Engineer: What is the target, and where does the binder sit on it?

Analyst: It is a ferredoxin. The binder, an antibody Fv, sits against a helical surface that mixes acidic, basic and neutral side chains. All the structures and binding outcomes here are computed predictions, not measurements.

Engineer: The target sequence is: MVNKIWFKKWRTEMDFKKYENCIEACHVCAAYCDKCATECLKEDNVKMMAECIRLNMQCAQICRLAASFMAQESEFAHEICRLCADICKKCGDECAKHDAPHCQECAQACHRCAEECAAMAS

The starting Fv is: VH: QVQLVQSGAEVKKPGASVKVSCKASGYSFIIFDIHWVRQAPGQGLEWMGWIYPLRGRTNYAQKFQGRVTMTRDTSISTAYMELSRLRSDDTAVYYCARAILIYLGGKTKKLDYWGQGTLVTVSS VL: DIQMTQSPSSLSASVGDRVTITCRASQSIGSDLNWYQQKPGKAPKLLIYAASNLQSGVPSRFSGSGSGTDFTLTISSLQPEDFATYYCQQTRYEPLTFGQGTKVEIK

Predicted complex (target, then binder):
Amino acid sequence: MVNKIWFKKWRTEMDFKKYENCIEACHVCAAYCDKCATECLKEDNVKMMAECIRLNMQCAQICRLAASFMAQESEFAHEICRLCADICKKCGDECAKHDAPHCQECAQACHRCAEECAAMAS
Amino acid sequence: QVQLVQSGAEVKKPGASVKVSCKASGYSFIIFDIHWVRQAPGQGLEWMGWIYPLRGRTNYAQKFQGRVTMTRDTSISTAYMELSRLRSDDTAVYYCARAILIYLGGKTKKLDYWGQGTLVTVSS
Amino acid sequence: DIQMTQSPSSLSASVGDRVTITCRASQSIGSDLNWYQQKPGKAPKLLIYAASNLQSGVPSRFSGSGSGTDFTLTISSLQPEDFATYYCQQTRYEPLTFGQGTKVEIK
């Protein structure tokens, strides 16, 4: 009884551990992307921020989808994470070009998410 | 206005422990790794490890494994480094620094803001 | 562990001189190399990251180059405030490692 319960719990925790870090990074990234897009719209030169805003919106969407698919243990999670990693890299690189704090924080969250999703996809 | 402010100088005897604090302000503390680096008098810089504040995940240089513990309190945006079983050759200035991930892969990083340093002197 | 070897360990130079400091990694680190400046009693200051990228707020007289194992920091025209110790740091492999430092002194 105890060994069967312990073994099942241990296996479940090990399986979710690899997803948990990636899911968390995706949720953090989605939140920072939405915040960044919102703050970019308040800047004096919004036109300068247009590409950052566009990529933030796309990144937030794919990150939420990737987190959902991983939580469901979807057979498509591998492919979604590959796309999420690519989008997060592009978004992070674009945000990093801008000195504004919201852009720099978004870049950090995106690059961490890209790292986690790339590891998940491989 | 990113700022890292460390606790004050400490004098310790061999065998004791020291805990240095690093209070962050001006940025989102939880999503940037904090690295700890020390410098013995007249010598170069030595990396000790890092902590990821959101999760409390750590990685320590093998040299310090078993003697160093890095923690944080996210409610006050503060990182801590504790070094135990102090020896005279642990006398050094201890720095905390914020790490930035630069691009995909997470392998490239920079330490862009540093604390002012905390002198720890270990003497009998 | 990746050993980082700086050359020279010290140098004397005059204001206006072109100064070159080299850093060699014991194995390839791609472009994952930073340069820091440190003055006595102060924390290190980031100058260059990822081999060649100038940190915001750092004067353009500082430049970095190299990839793989051989890296260079150049100060095109030395200023009085540049007398300091310079460190390279590789960031590709843990433990992150620094060069032993290069002290630049007034001649």

H: and L: mark the antibody's heavy and light chains, and unprefixed residues belong to the target. Numbering runs sequentially along each chain. What does the starting design touch?

Analyst: In CDR-H1, H:S28, H:I31 and H:F32 lie over the patch formed by Y32, E105 and Q108, while H:D33 makes a salt bridge with R112. In CDR-H2, H:L54 packs against E24, and H:R55 pairs with E20 and E24. CDR-H3 reaches Q108, H111 and R112.

Engineer: Take H:G105L. That CDR-H3 glycine has no lasting contact with the target. What does leucine do?

Analyst: It is predicted to impair binding, so the start remains the working design. The leucine finds no steady partner either, although its neighbour H:L104 now rests against D93. The contacts don't explain the loss; the loop may need glycine's flexibility.

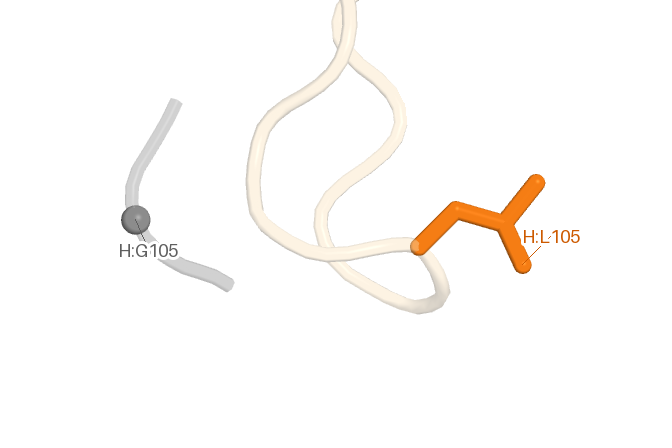
H:G105L, with the old binder laid onto the new pose and no target residue near enough to draw; close-ups show the old side chain in gray, the new in orange and target residues in blue. The close-ups each come from a single predicted structure, whose polar contacts are dashed; some don't hold up in repeat predictions, and the text doesn't count them.

Engineer: What about H:R57Y in CDR-H2? The arginine forms a salt bridge with E116, but also lies near the like charge of R112.

Analyst: The change is predicted to be very harmful and is dropped. No reliable pose emerges, so the tyrosine's contacts can't be read. Pairing with E116 may be worth more than relief from any repulsion by R112.

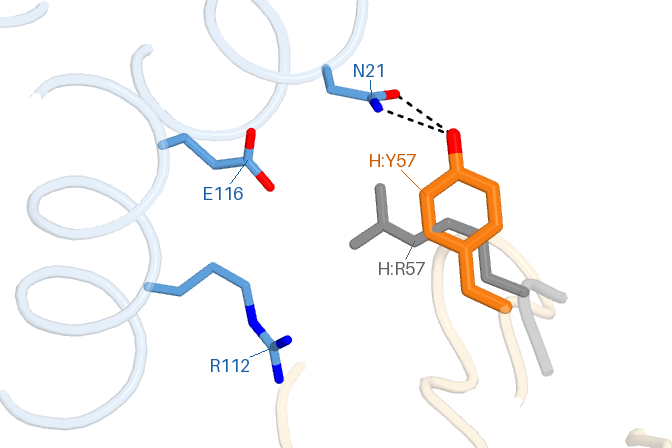
H:R57Y, shown with target residues N21, R112 and E116.

Engineer: In CDR-H3, H:L101 hydrogen-bonds through the backbone to Q108 and H111, and packs against H111 and R112. How does H:L101I fare?

Analyst: It is predicted to improve binding and becomes the working design. Isoleucine keeps those contacts and extends the packing to Q108 and E115. It is the same size as leucine but branches closer to the backbone, which probably fits this part of the helix more snugly.

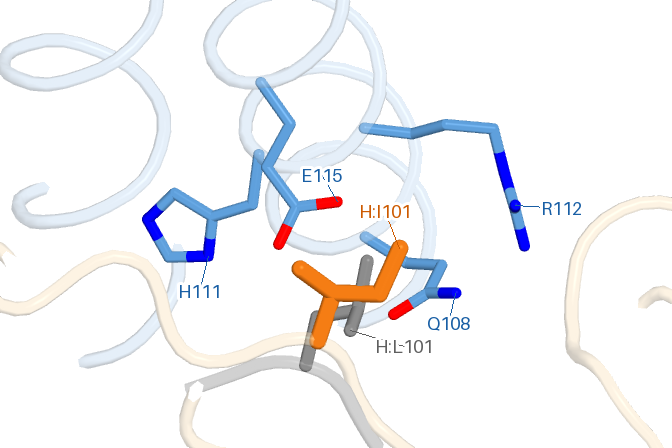
H:L101I, shown with target residues Q108, H111, R112 and E115.

Engineer: H:Y52 in CDR-H2 lies against R112. What happens with H:Y52E?

Analyst: That is predicted to impair binding severely, and the tyrosine stays. The complex has no dependable pose. Glutamate could in principle pair with arginine, but H:D33 already does so. My inference is that R112 is better served by a broad ring to lean on than by another acid.

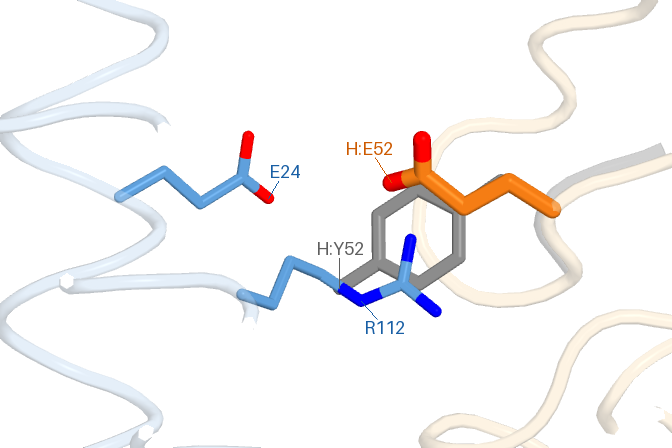
H:Y52E, shown with target residues E24 and R112.

Engineer: And H:K109R? This CDR-H3 lysine holds no steady contact with the target.

Analyst: Arginine is predicted to be helpful, and the working design takes it on. It forms a salt bridge with E115. The charge is unchanged, so the gain probably comes from arginine's longer reach and its flat guanidinium group, which pairs well with a carboxylate.

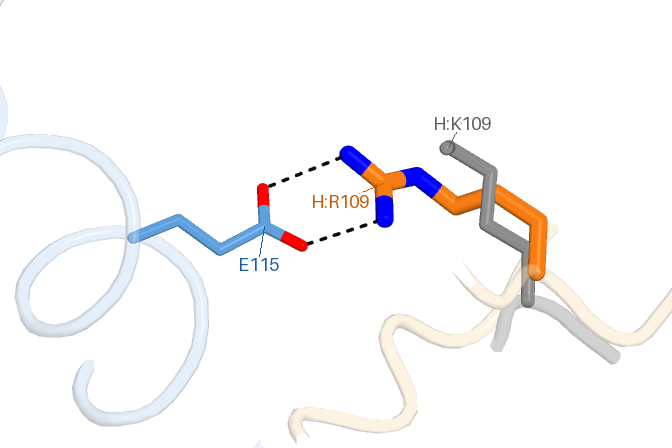
H:K109R, shown with target residue E115.

Engineer: H:I100, in the same loop, only grazes Q108. What comes of H:I100V?

Analyst: This change is predicted to improve binding, so it joins H:L101I/H:K109R. Valine also just brushes Q108, and the contacts offer no explanation. A slightly smaller side chain might help the loop settle.

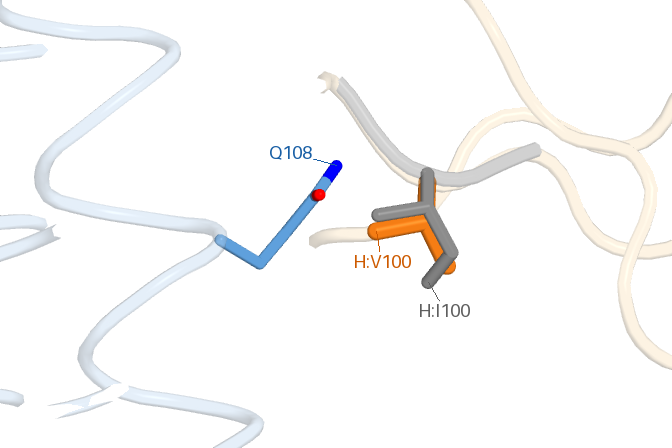
H:I100V, shown with target residue Q108.

Engineer: In the working design, H:I101 packs against Q108, H111 and R112, with backbone hydrogen bonds to Q108 and H111. What about H:I101W?

Analyst: Tryptophan is predicted to be very harmful, so isoleucine remains. The ring packs against Q108, R112 and E115, but contact with H111 disappears, as does the salt bridge from H:R109 to E115. Its bulk probably shifts the loop out of position.

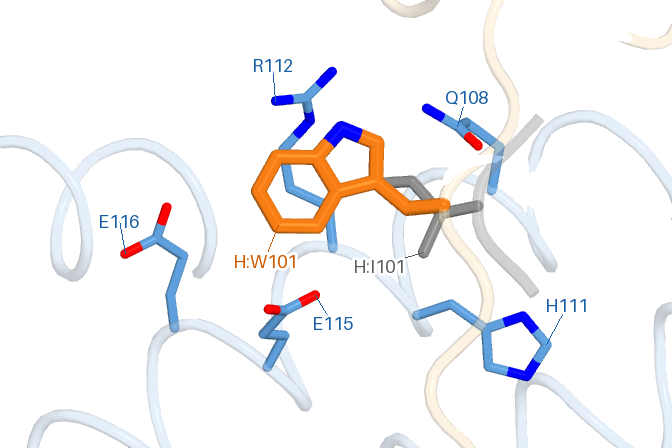
H:I101W, shown with target residues Q108, H111, R112, E115 and E116.

Engineer: H:A99, at the base of CDR-H3, makes only glancing contact with Q108. How does H:A99L compare?

Analyst: It is predicted to be harmless but brings no clear gain, and the alanine is kept. A backbone hydrogen bond to Q108 appears, while H:R55 loses its salt bridge with E20. Those effects may offset each other.

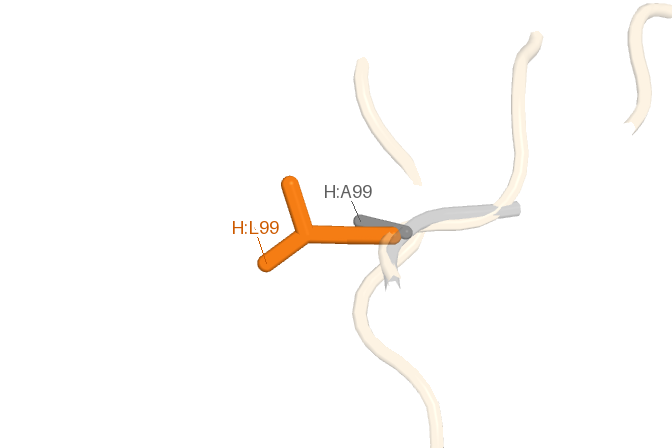
H:A99L, with no target residue near enough to draw.

Engineer: Consider H:I101L, which restores the original leucine where isoleucine meets Q108, H111 and R112, now with H:V100 and H:R109 present.

Analyst: Going back is predicted to impair binding, so the working design stands. The backbone hydrogen bonds survive, but packing against Q108 and the bridge between H:R109 and E115 are lost. Isoleucine is favored in both backgrounds, and it may also help position that arginine.

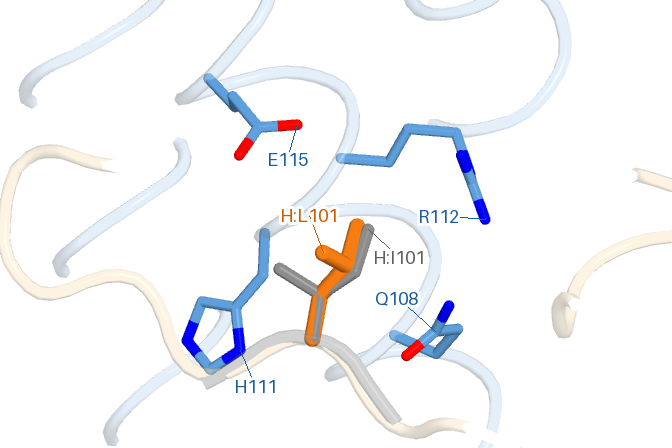
H:I101L, shown with target residues Q108, H111, R112 and E115.

Engineer: On the light chain, L:I29 in CDR-L1 has no persistent target contact. What does L:I29V do?

Analyst: It is predicted to leave binding essentially unchanged and isn't carried forward. Valine makes no steady contact either, which fits a conservative change outside the interface.

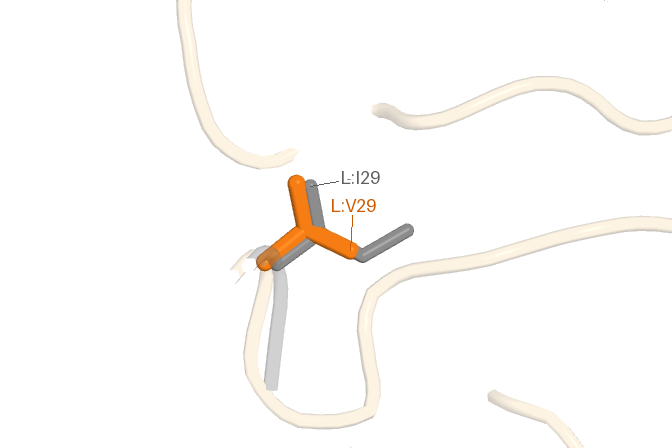
L:I29V, with no target residue near enough to draw.

Engineer: H:S28 in CDR-H1 packs against Y32 and E105, hydrogen-bonds to Y32 and makes a backbone hydrogen bond to E105. What about H:S28Y?

Analyst: The swap is predicted to impair binding greatly, and serine stays. Tyrosine still packs against both residues but loses the hydrogen bonds, and H:R57 now touches N21. The ring is probably too large to let the loop sit as it did.

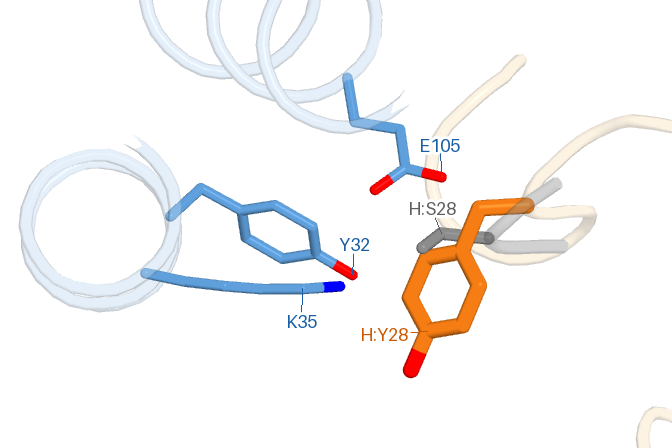
H:S28Y, shown with target residues Y32, K35 and E105.

Engineer: Its neighbour H:Y27 only skims E105. What follows from H:Y27P?

Analyst: Proline is predicted to be harmless, with no real benefit, so it isn't adopted. It packs against the target's P101. H:I31 gains contact with A109, H:L54 with V28, and H:A99 makes a backbone hydrogen bond to Q108. Meanwhile H:S28 loses its hydrogen bonds and its packing against Y32. Those bonds therefore seem replaceable, which suggests that bulk contributes to the H:S28Y penalty.

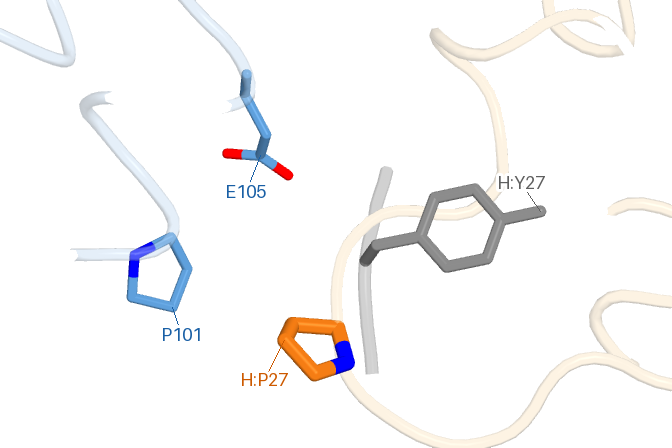
H:Y27P, shown with target residues P101 and E105.

Engineer: How about H:I101F, again at the isoleucine that contacts Q108, H111 and R112?

Analyst: It is predicted to be strongly harmful and is set aside. Phenylalanine packs against H111, R112 and E115, but loses the packing against Q108 and the backbone hydrogen bond to H111. H:R109 also lets go of E115. As with tryptophan, the ring seems too bulky for this spot.

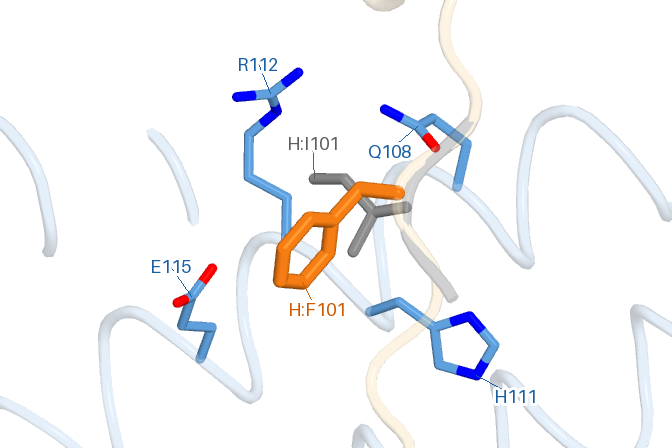
H:I101F, shown with target residues Q108, H111, R112 and E115.

Engineer: And H:I101P, replacing that same isoleucine with its packing and its backbone bonds to Q108 and H111?

Analyst: This is predicted to impair binding drastically, so the working design is unchanged. There is no trustworthy pose to inspect. Proline lacks an amide hydrogen and restricts the backbone, either of which could disrupt the hydrogen bonding here.

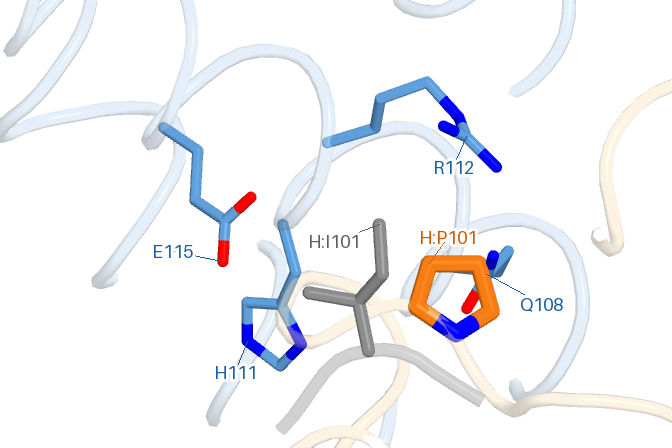
H:I101P laid onto the earlier design's pose, with target residues Q108, H111, R112 and E115.

Engineer: What does H:Y27H do at the tyrosine that lightly touches E105?

Analyst: It is predicted to make little difference to binding, and tyrosine is retained. Histidine touches E105 just as lightly. Together with the proline result, this suggests a tolerant position at the edge of the interface.

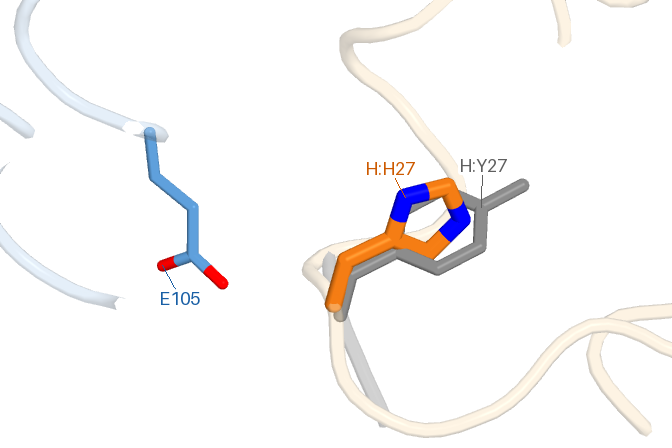
H:Y27H, shown with target residue E105.

Engineer: Which design comes out best overall?

Analyst: The one carrying H:I100V/H:L101I/H:K109R, all in CDR-H3. It is predicted to bind much better than the start, and its interface is modelled with confidence. Its sequence is: VH: QVQLVQSGAEVKKPGASVKVSCKASGYSFIIFDIHWVRQAPGQGLEWMGWIYPLRGRTNYAQKFQGRVTMTRDTSISTAYMELSRLRSDDTAVYYCARAVIIYLGGKTRKLDYWGQGTLVTVSS VL: DIQMTQSPSSLSASVGDRVTITCRASQSIGSDLNWYQQKPGKAPKLLIYAASNLQSGVPSRFSGSGSGTDFTLTISSLQPEDFATYYCQQTRYEPLTFGQGTKVEIK

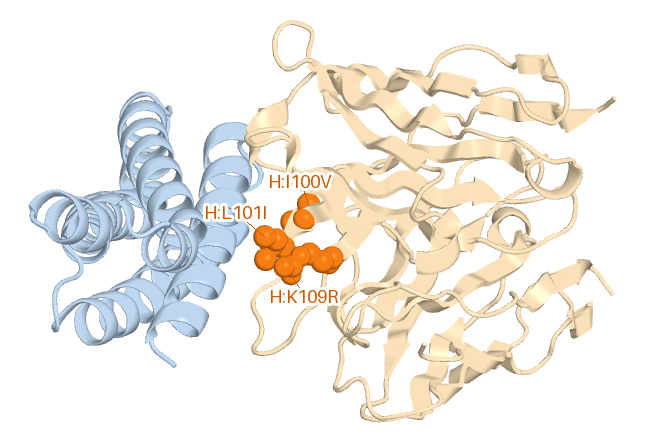
The whole final complex, with the target in pale blue, the binder in pale orange and the side chains that differ from the start as orange spheres.

Engineer: So what does this target want from a binder?

Analyst: The predictions favor a heavy-chain grip on the helix running from E105 to E115. Isoleucine at H:101 packs against Q108, H111 and R112, and arginine at H:109 pairs with E115. Valine is preferred to isoleucine at H:100, for unclear reasons. R112 is held by the charge of H:D33 and the ring of H:Y52, while the small, polar H:S28 suits Y32 and E105.

The final model also relies on H:I31 and H:F32 around E105 and Q108, H:Y103 against K89, H111, A114 and E115, H:L54 against E24, and H:R55 with E20, N21 and E24, though none of these is varied here.

The predictions argue against aromatics, proline or leucine at H:101, tyrosine at H:28, glutamate at H:52 and leucine at H:105. They also favor arginine over tyrosine at H:57, even though its E116 bridge is not among the final contacts. H:27, H:99 and L:29 tolerate the changes tried, without a predicted gain.